User: The target is a phage tail assembly protein from Sutterellaceae: MKPVEVILKTPVTYKGTTFEKLSFRVPILADVKALKMMGDEKTNAEAFDHVMQYAQRLCTTIEPAAFGQVTVEDSMAIAKAITPLFGVPPVGEND

The starting design is a 65-residue minibinder: DVTFAESREMVLNSEKFGREFNRKVAEFRRRLAKTGFSEEDQELIVSNYEKMLIFVLFMDLIAEQ

Where do they meet?

Expert: The binder's third helix lies along a largely hydrophobic target surface that includes Val32, Phe48, Tyr54 and Phe86. Its second helix covers the target's loop at Pro89, while its N-terminal stretch forms backbone hydrogen bonds with target Asp40, Lys42 and Asn44. All structures and binding effects here are computed, and would need experiments to confirm them. Each candidate makes swaps in the template, the best design so far.

User: Leu53, in helix 3, only grazes target Thr83. Is Leu53Ile likely to harm binding?

Expert: Yes, it is predicted to be very harmful, so Leu53 stays. Isoleucine rests against target Thr83, and the contacts don't explain the loss.

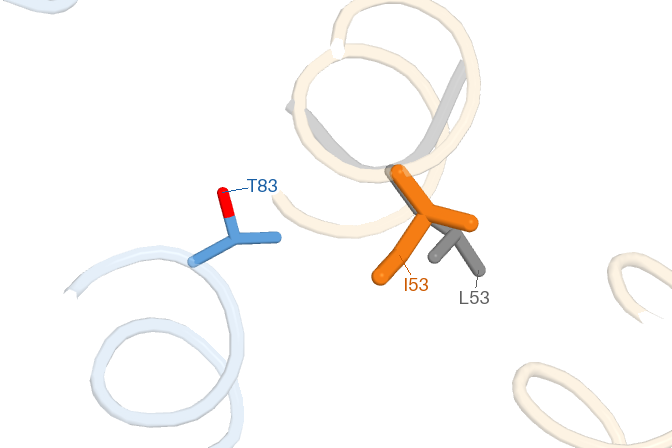
Leu53Ile beside target Thr83, with the old side chain gray, the new one orange and target residues blue. In every panel, a dashed line is a polar contact in that particular model; only those that persist from model to model count as bonds in the text.

User: Could you say whether Leu53Arg, at the same spot, is favourable?

Expert: No, the prediction is strongly unfavourable. Arginine merely brushes target Thr83 and Pro84. With both replacements faring badly, leucine may matter to the binder's own packing.

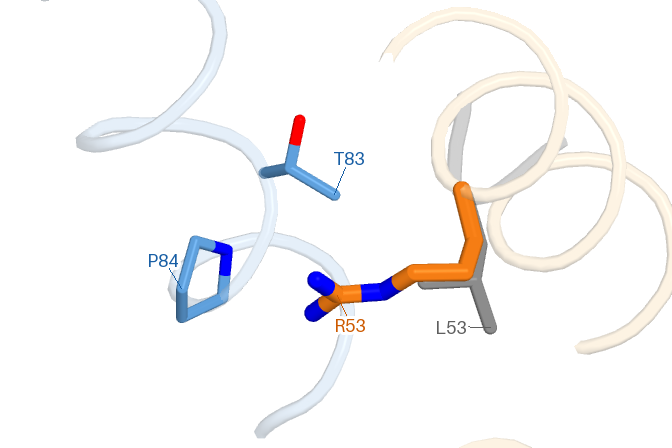
Leu53Arg with target Thr83 and Pro84.

User: In the binder's loop, Thr35 touches target Pro89, and Phe37 touches Leu29 and Pro90. In helix 3, Met52 meets target Tyr54, Ile82, Thr83 and Phe86, and Phe55 meets Phe48. Do Thr35Ala, Phe37Leu, Met52Ile and Phe55Met improve binding?

Expert: No, modelled binding is far worse, and the template stands. Leu37 loses target Pro90, Ile52 trades target Ile82 for Val51, and Met55 leaves target Phe48 for Asn44, Ala47 and Val51. Losing two aromatic rings may be costly, but no swap is isolated.

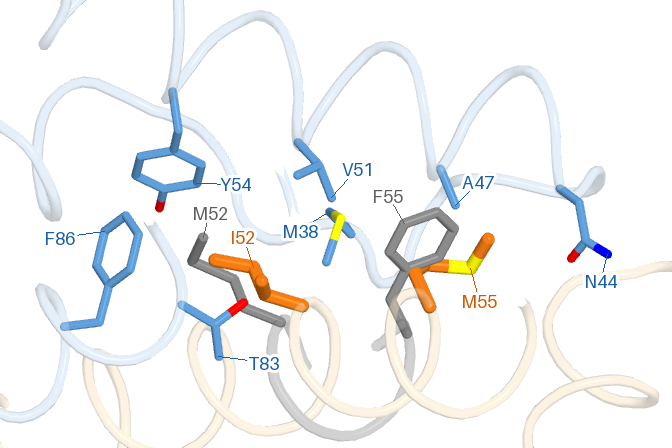
Met52Ile and Phe55Met with target Ala47, Val51, Tyr54 and Phe86.

User: Arg31, in helix 2, leans on target Pro89. Asn48, in helix 3, contacts target Val32 and hydrogen-bonds to Tyr54. Would Arg31Ala with Asn48Thr hurt?

Expert: No, the pair is predicted to help, and becomes the template. Both positions keep their packing partners, although the hydrogen bond goes. Less polar side chains may suit these hydrophobic patches, though either swap could be responsible.

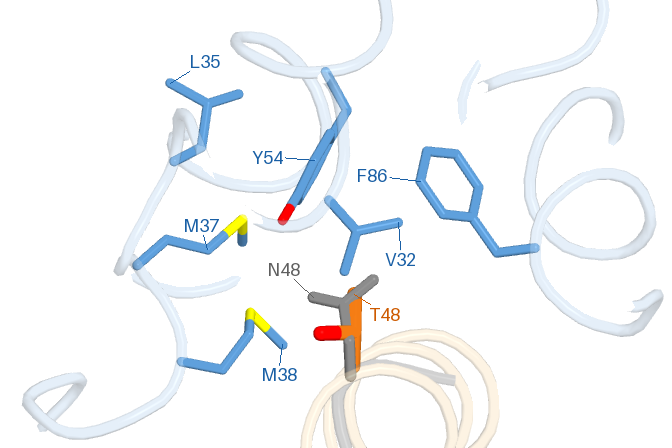
Asn48Thr with target Val32, Met37 and Tyr54.

User: Phe4, in helix 1, touches target Ala47 and bonds backbone to backbone with Lys42. Is Phe4Met likely to be harmful?

Expert: No, it is predicted to be beneficial, and is carried forward. Met4 keeps those contacts and adds packing and a backbone hydrogen bond with target Asp40. Binder Asp1 and Thr3 also reach the target, so a flexible side chain may let the two backbones settle together.

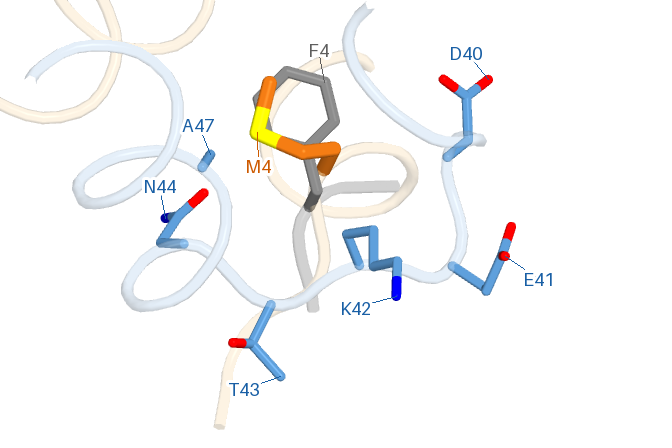
Phe4Met with target Asp40, Lys42 and Ala47.

User: Binder Asp1 touches target Thr43. In helix 3, Asp41 forms a salt bridge with target Lys33, Leu44 meets target Val32 and Lys33, and Phe55 meets target Phe48 and Met76. Are Asp1Arg, Asp41Tyr, Leu44Gln and Phe55Arg favourable together?

Expert: No, they are predicted to be highly unfavourable and are dropped. This candidate cannot be placed reliably on the target, so its contacts are unknown. Polar groups at two hydrophobic positions are a plausible cause.

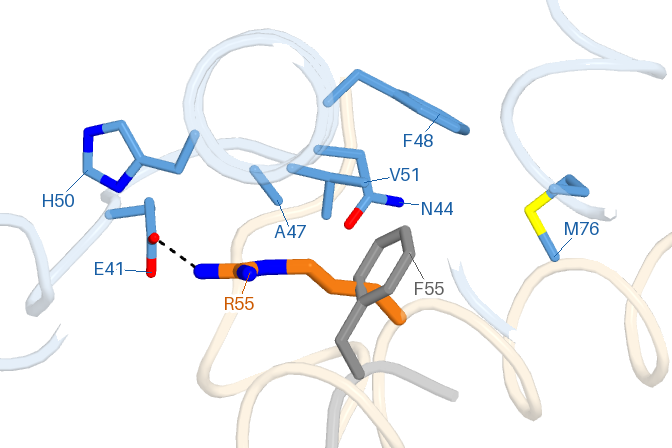
Phe55Arg with target Phe48, Val51 and Met76.

User: Ala5, in helix 1, sits against target Asp40 and shares a backbone hydrogen bond with it. Does Ala5Phe improve binding?

Expert: No, computed binding stays about the same, and the template keeps alanine. Phe5 retains only the hydrogen bond, suggesting that the backbone matters most here.

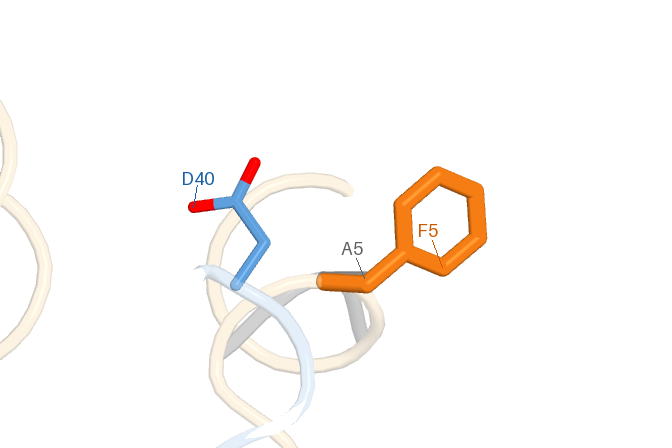
Ala5Phe beside target Asp40.

User: Phe58, in helix 3, rests on target Asn44. Would Phe58Leu hurt how the binder sticks?

Expert: Yes, it's predicted to hurt, so Phe58 remains. Leucine hardly reaches that asparagine, which the broad ring probably covers better.

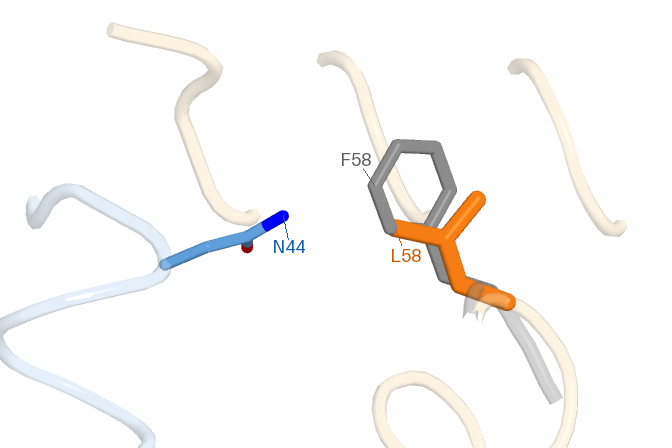
Phe58Leu beside target Asn44.

User: Ser7, in helix 1, hydrogen-bonds to that same asparagine. In helix 3, Tyr49 covers target Thr83, Phe86 and Gly87, while Lys51 touches target Met37 and bonds to Met38's backbone. Are Ser7Thr, Tyr49Arg, Lys51Leu and Phe58Thr likely to be harmful?

Expert: Yes, the predicted harm is large, and none is kept. No trustworthy bound arrangement emerges. Removing two rings and lysine's hydrogen-bonding group may strip too much from the interface at once.

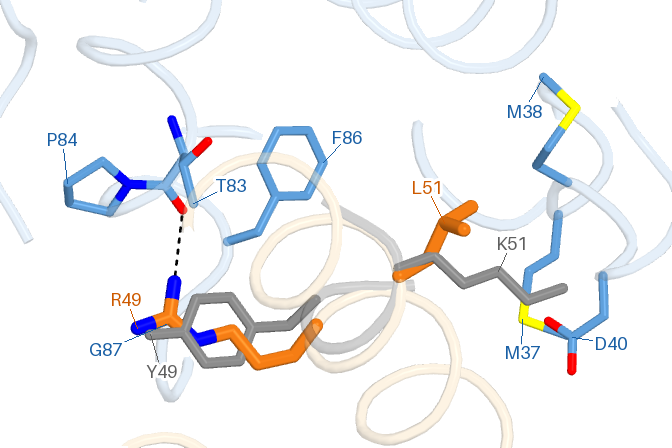
Tyr49Arg and Lys51Leu with target Met37, Met38, Thr83 and Phe86.

User: Leu32, in helix 2, lies against target Pro89. Could you say whether Leu32Trp is favourable?

Expert: No, it is computed to be very unfavourable, so leucine stays. Tryptophan spreads over target Val88, Pro89 and Pro90, while binder Phe28 loses its hold on the first two. The bulky ring probably crowds this corner.

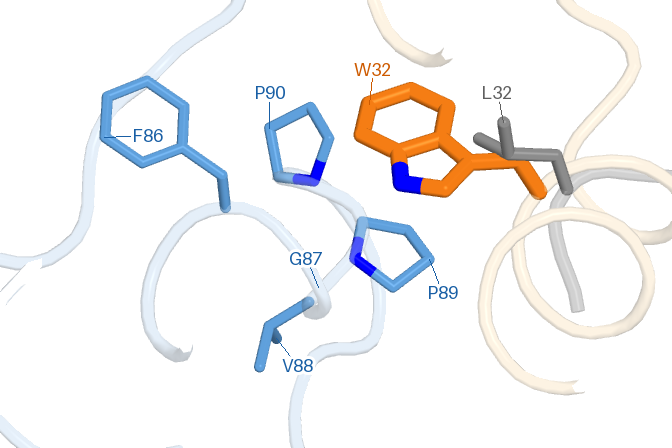
Leu32Trp with target Val88, Pro89 and Pro90.

User: Binder Met4 engages target Asp40, Lys42 and Ala47, and Lys51 holds target Met37 and Met38. Does Met4Phe with Lys51Thr bind better?

Expert: No, it is expected to bind worse, leaving the template unchanged. Phe4 keeps only the backbone bond to target Lys42, and Thr51 skims target Met37 without bonding to Met38. This fits the earlier preference for methionine, though shortening residue 51 may contribute.

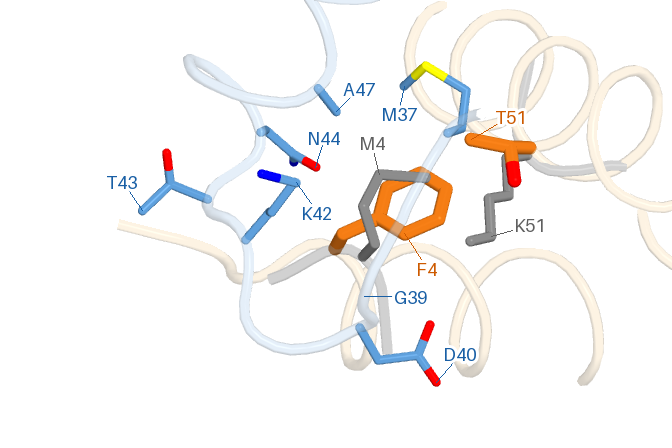
Met4Phe and Lys51Thr with target Met37, Asp40 and Lys42.

User: Arg8, in helix 1, forms a salt bridge with target Asp40. Binder Leu32 meets target Pro89, Leu44 meets target Val32 and Lys33, and Met59, in helix 3, meets target Met76. Would Arg8His, Leu32Trp, Leu44Asp and Met59Phe hurt?

Expert: Yes, they're predicted to hurt badly and are discarded. His8 has no lasting contact, Trp32 just brushes target Val88, and Phe59 still meets target Met76. Asp44 exchanges its partners for a salt bridge with target Lys36. Leu32Trp is damaging alone and could account for much of this.

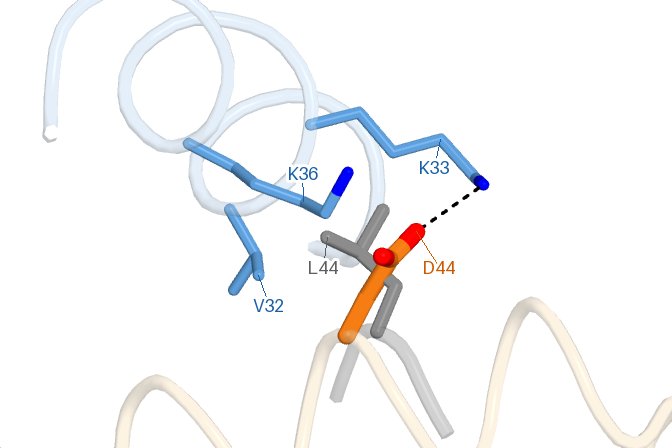
Leu44Asp with target Val32, Lys33 and Lys36.

User: Ile45, in helix 3, contacts target Leu29 and Pro90. Is Ile45Val likely to be harmful?

Expert: No, a benefit is predicted, and valine joins the template. It meets target Val32 instead, while binder Asp41 reaches target Leu29. Trimming a methyl group may let the helix seat more comfortably.

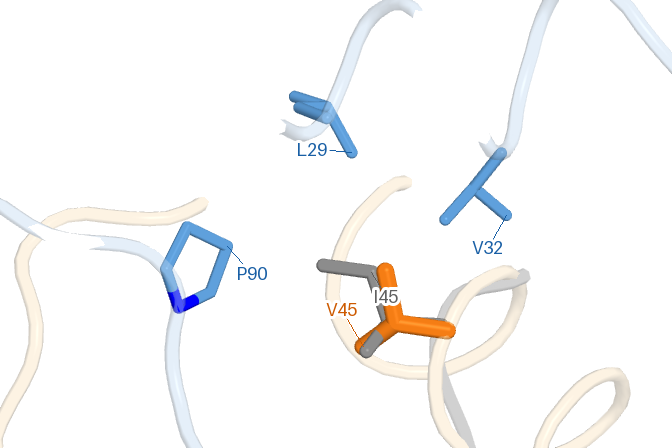
Ile45Val with target Leu29, Val32 and Pro90.

User: Phe28, in helix 2, spans target Gly87, Val88 and Pro89. Is Phe28Ala a favourable change?

Expert: It is predicted to be neutral, and isn't adopted. Alanine touches only target Gly87, so the ring seems dispensable despite its broad contact.

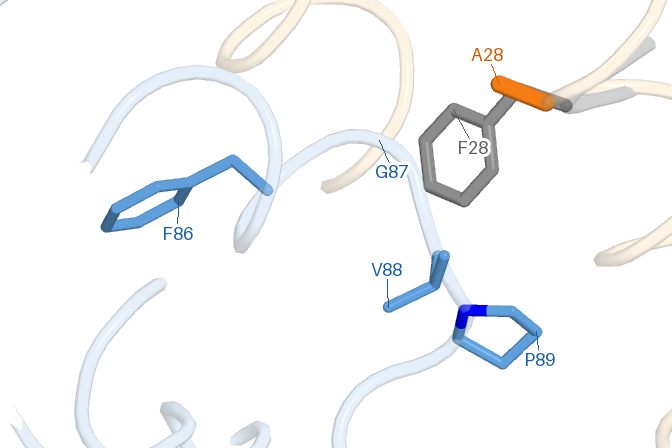
Phe28Ala with target Gly87, Val88 and Pro89.

User: Met10, in helix 1, has no persistent partner on the target. Does Met10Lys improve binding?

Expert: No, modelled binding is about level, and methionine stays. Lysine finds no partner either, which probably explains why its charge is tolerated.

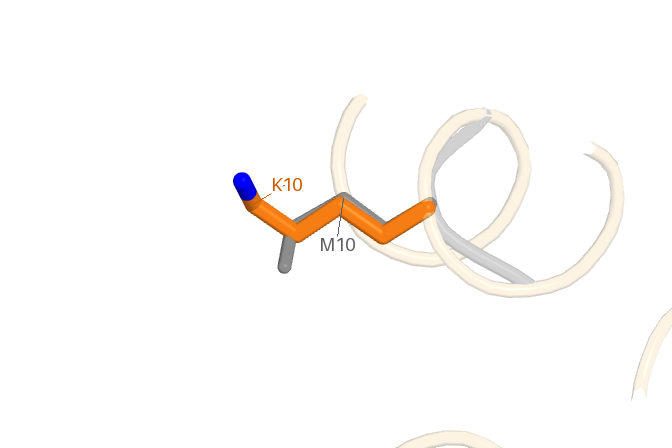
Met10Lys, with no target residue near enough to draw.

User: Binder Ala5 bonds to target Asp40's backbone, Phe28 and Ala31 share target Pro89, and Asp41 touches target Leu29 and pairs with Lys33. Would Ala5Gly, Phe28Thr, Ala31Leu and Asp41Ala hurt?

Expert: No, they're expected to help, and this candidate becomes the template. Gly5 keeps the backbone bond, Thr28 hydrogen-bonds to target Gly87's backbone, and Leu31 rests on target Pro89. Ala41 gives up the salt bridge and lightly touches target Leu29 and Asp95, while binder Phe37 gains target Asn94 and Asp95. The new bond may help, as may removing a negative charge near the target's acidic tail, but the credit can't be divided.

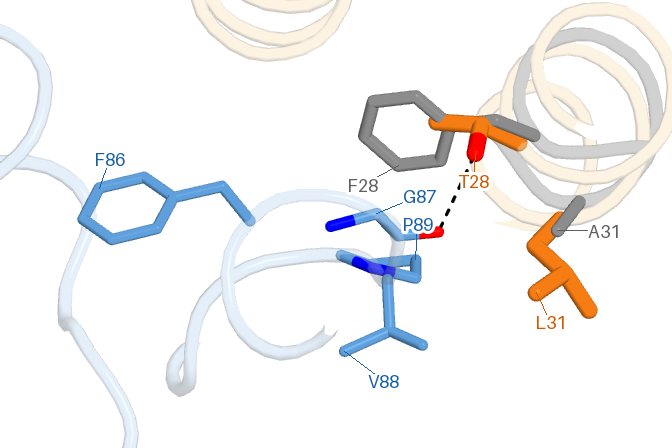
Phe28Thr and Ala31Leu with target Gly87, Val88 and Pro89.

User: Binder Tyr49 covers target Thr83, Phe86 and Gly87, and Met59 touches target Asn44 and Met76. Are Tyr49Asn and Met59Trp likely to be harmful?

Expert: Yes, severely so in the prediction, and neither is kept. There is no dependable pose to inspect. Asparagine may leave a hydrophobic patch uncovered, or tryptophan may be too large.

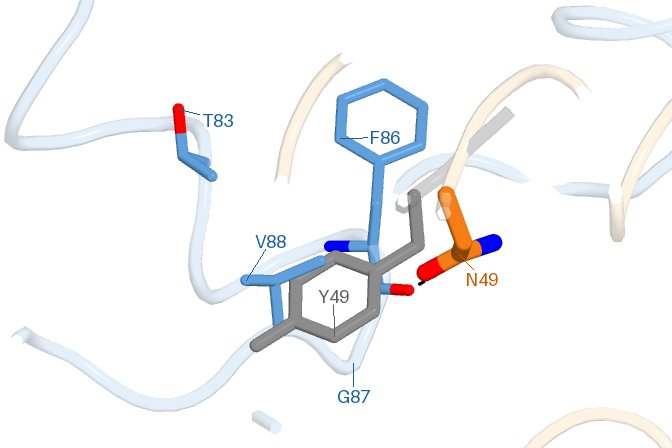
Tyr49Asn with target Thr83, Phe86 and Gly87.

User: Which design comes out best?

Expert: The current template, which has a confidently modelled interface and is predicted to bind far better than the start: DVTMGESREMVLNSEKFGREFNRKVAETRRLLAKTGFSEEAQELVVSTYEKMLIFVLFMDLIAEQ

It carries Phe4Met, Ala5Gly, Phe28Thr, Arg31Leu, Asp41Ala, Ile45Val and Asn48Thr.

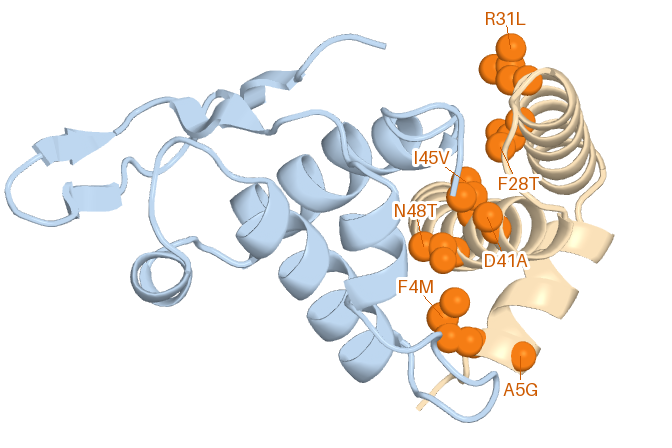
The final complex, with the target pale blue, the binder pale orange and side chains that differ from the start as orange spheres.

User: What does this target want from a binder?

Expert: The predictions favour a mostly hydrophobic face on helix 3, with Leu44 and Thr48 against target Val32, Tyr49 and Met52 over target Phe86, and Phe55 on target Phe48. Evidence for these comes only from combined swaps. Single swaps support the smaller Val45, now against target Pro90, along with leucine at 53 and an aromatic ring at 58. Binder Lys51 and Asp60 add salt bridges to target Asp40 and Lys80, respectively.

Around that core, they favour backbone hydrogen bonds to the target's loops. Flexible Met4 suits the stretch around target Asp40, Thr28 bonds to target Gly87, and binder Gly36 and Phe37 pair with target Glu93.

They argue against tryptophan at binder position 32 and, less directly, against polar or charged replacements at 44, 49 and 55. Extra contact alone is a poor guide, since a larger side chain can touch more of the target while displacing its neighbours.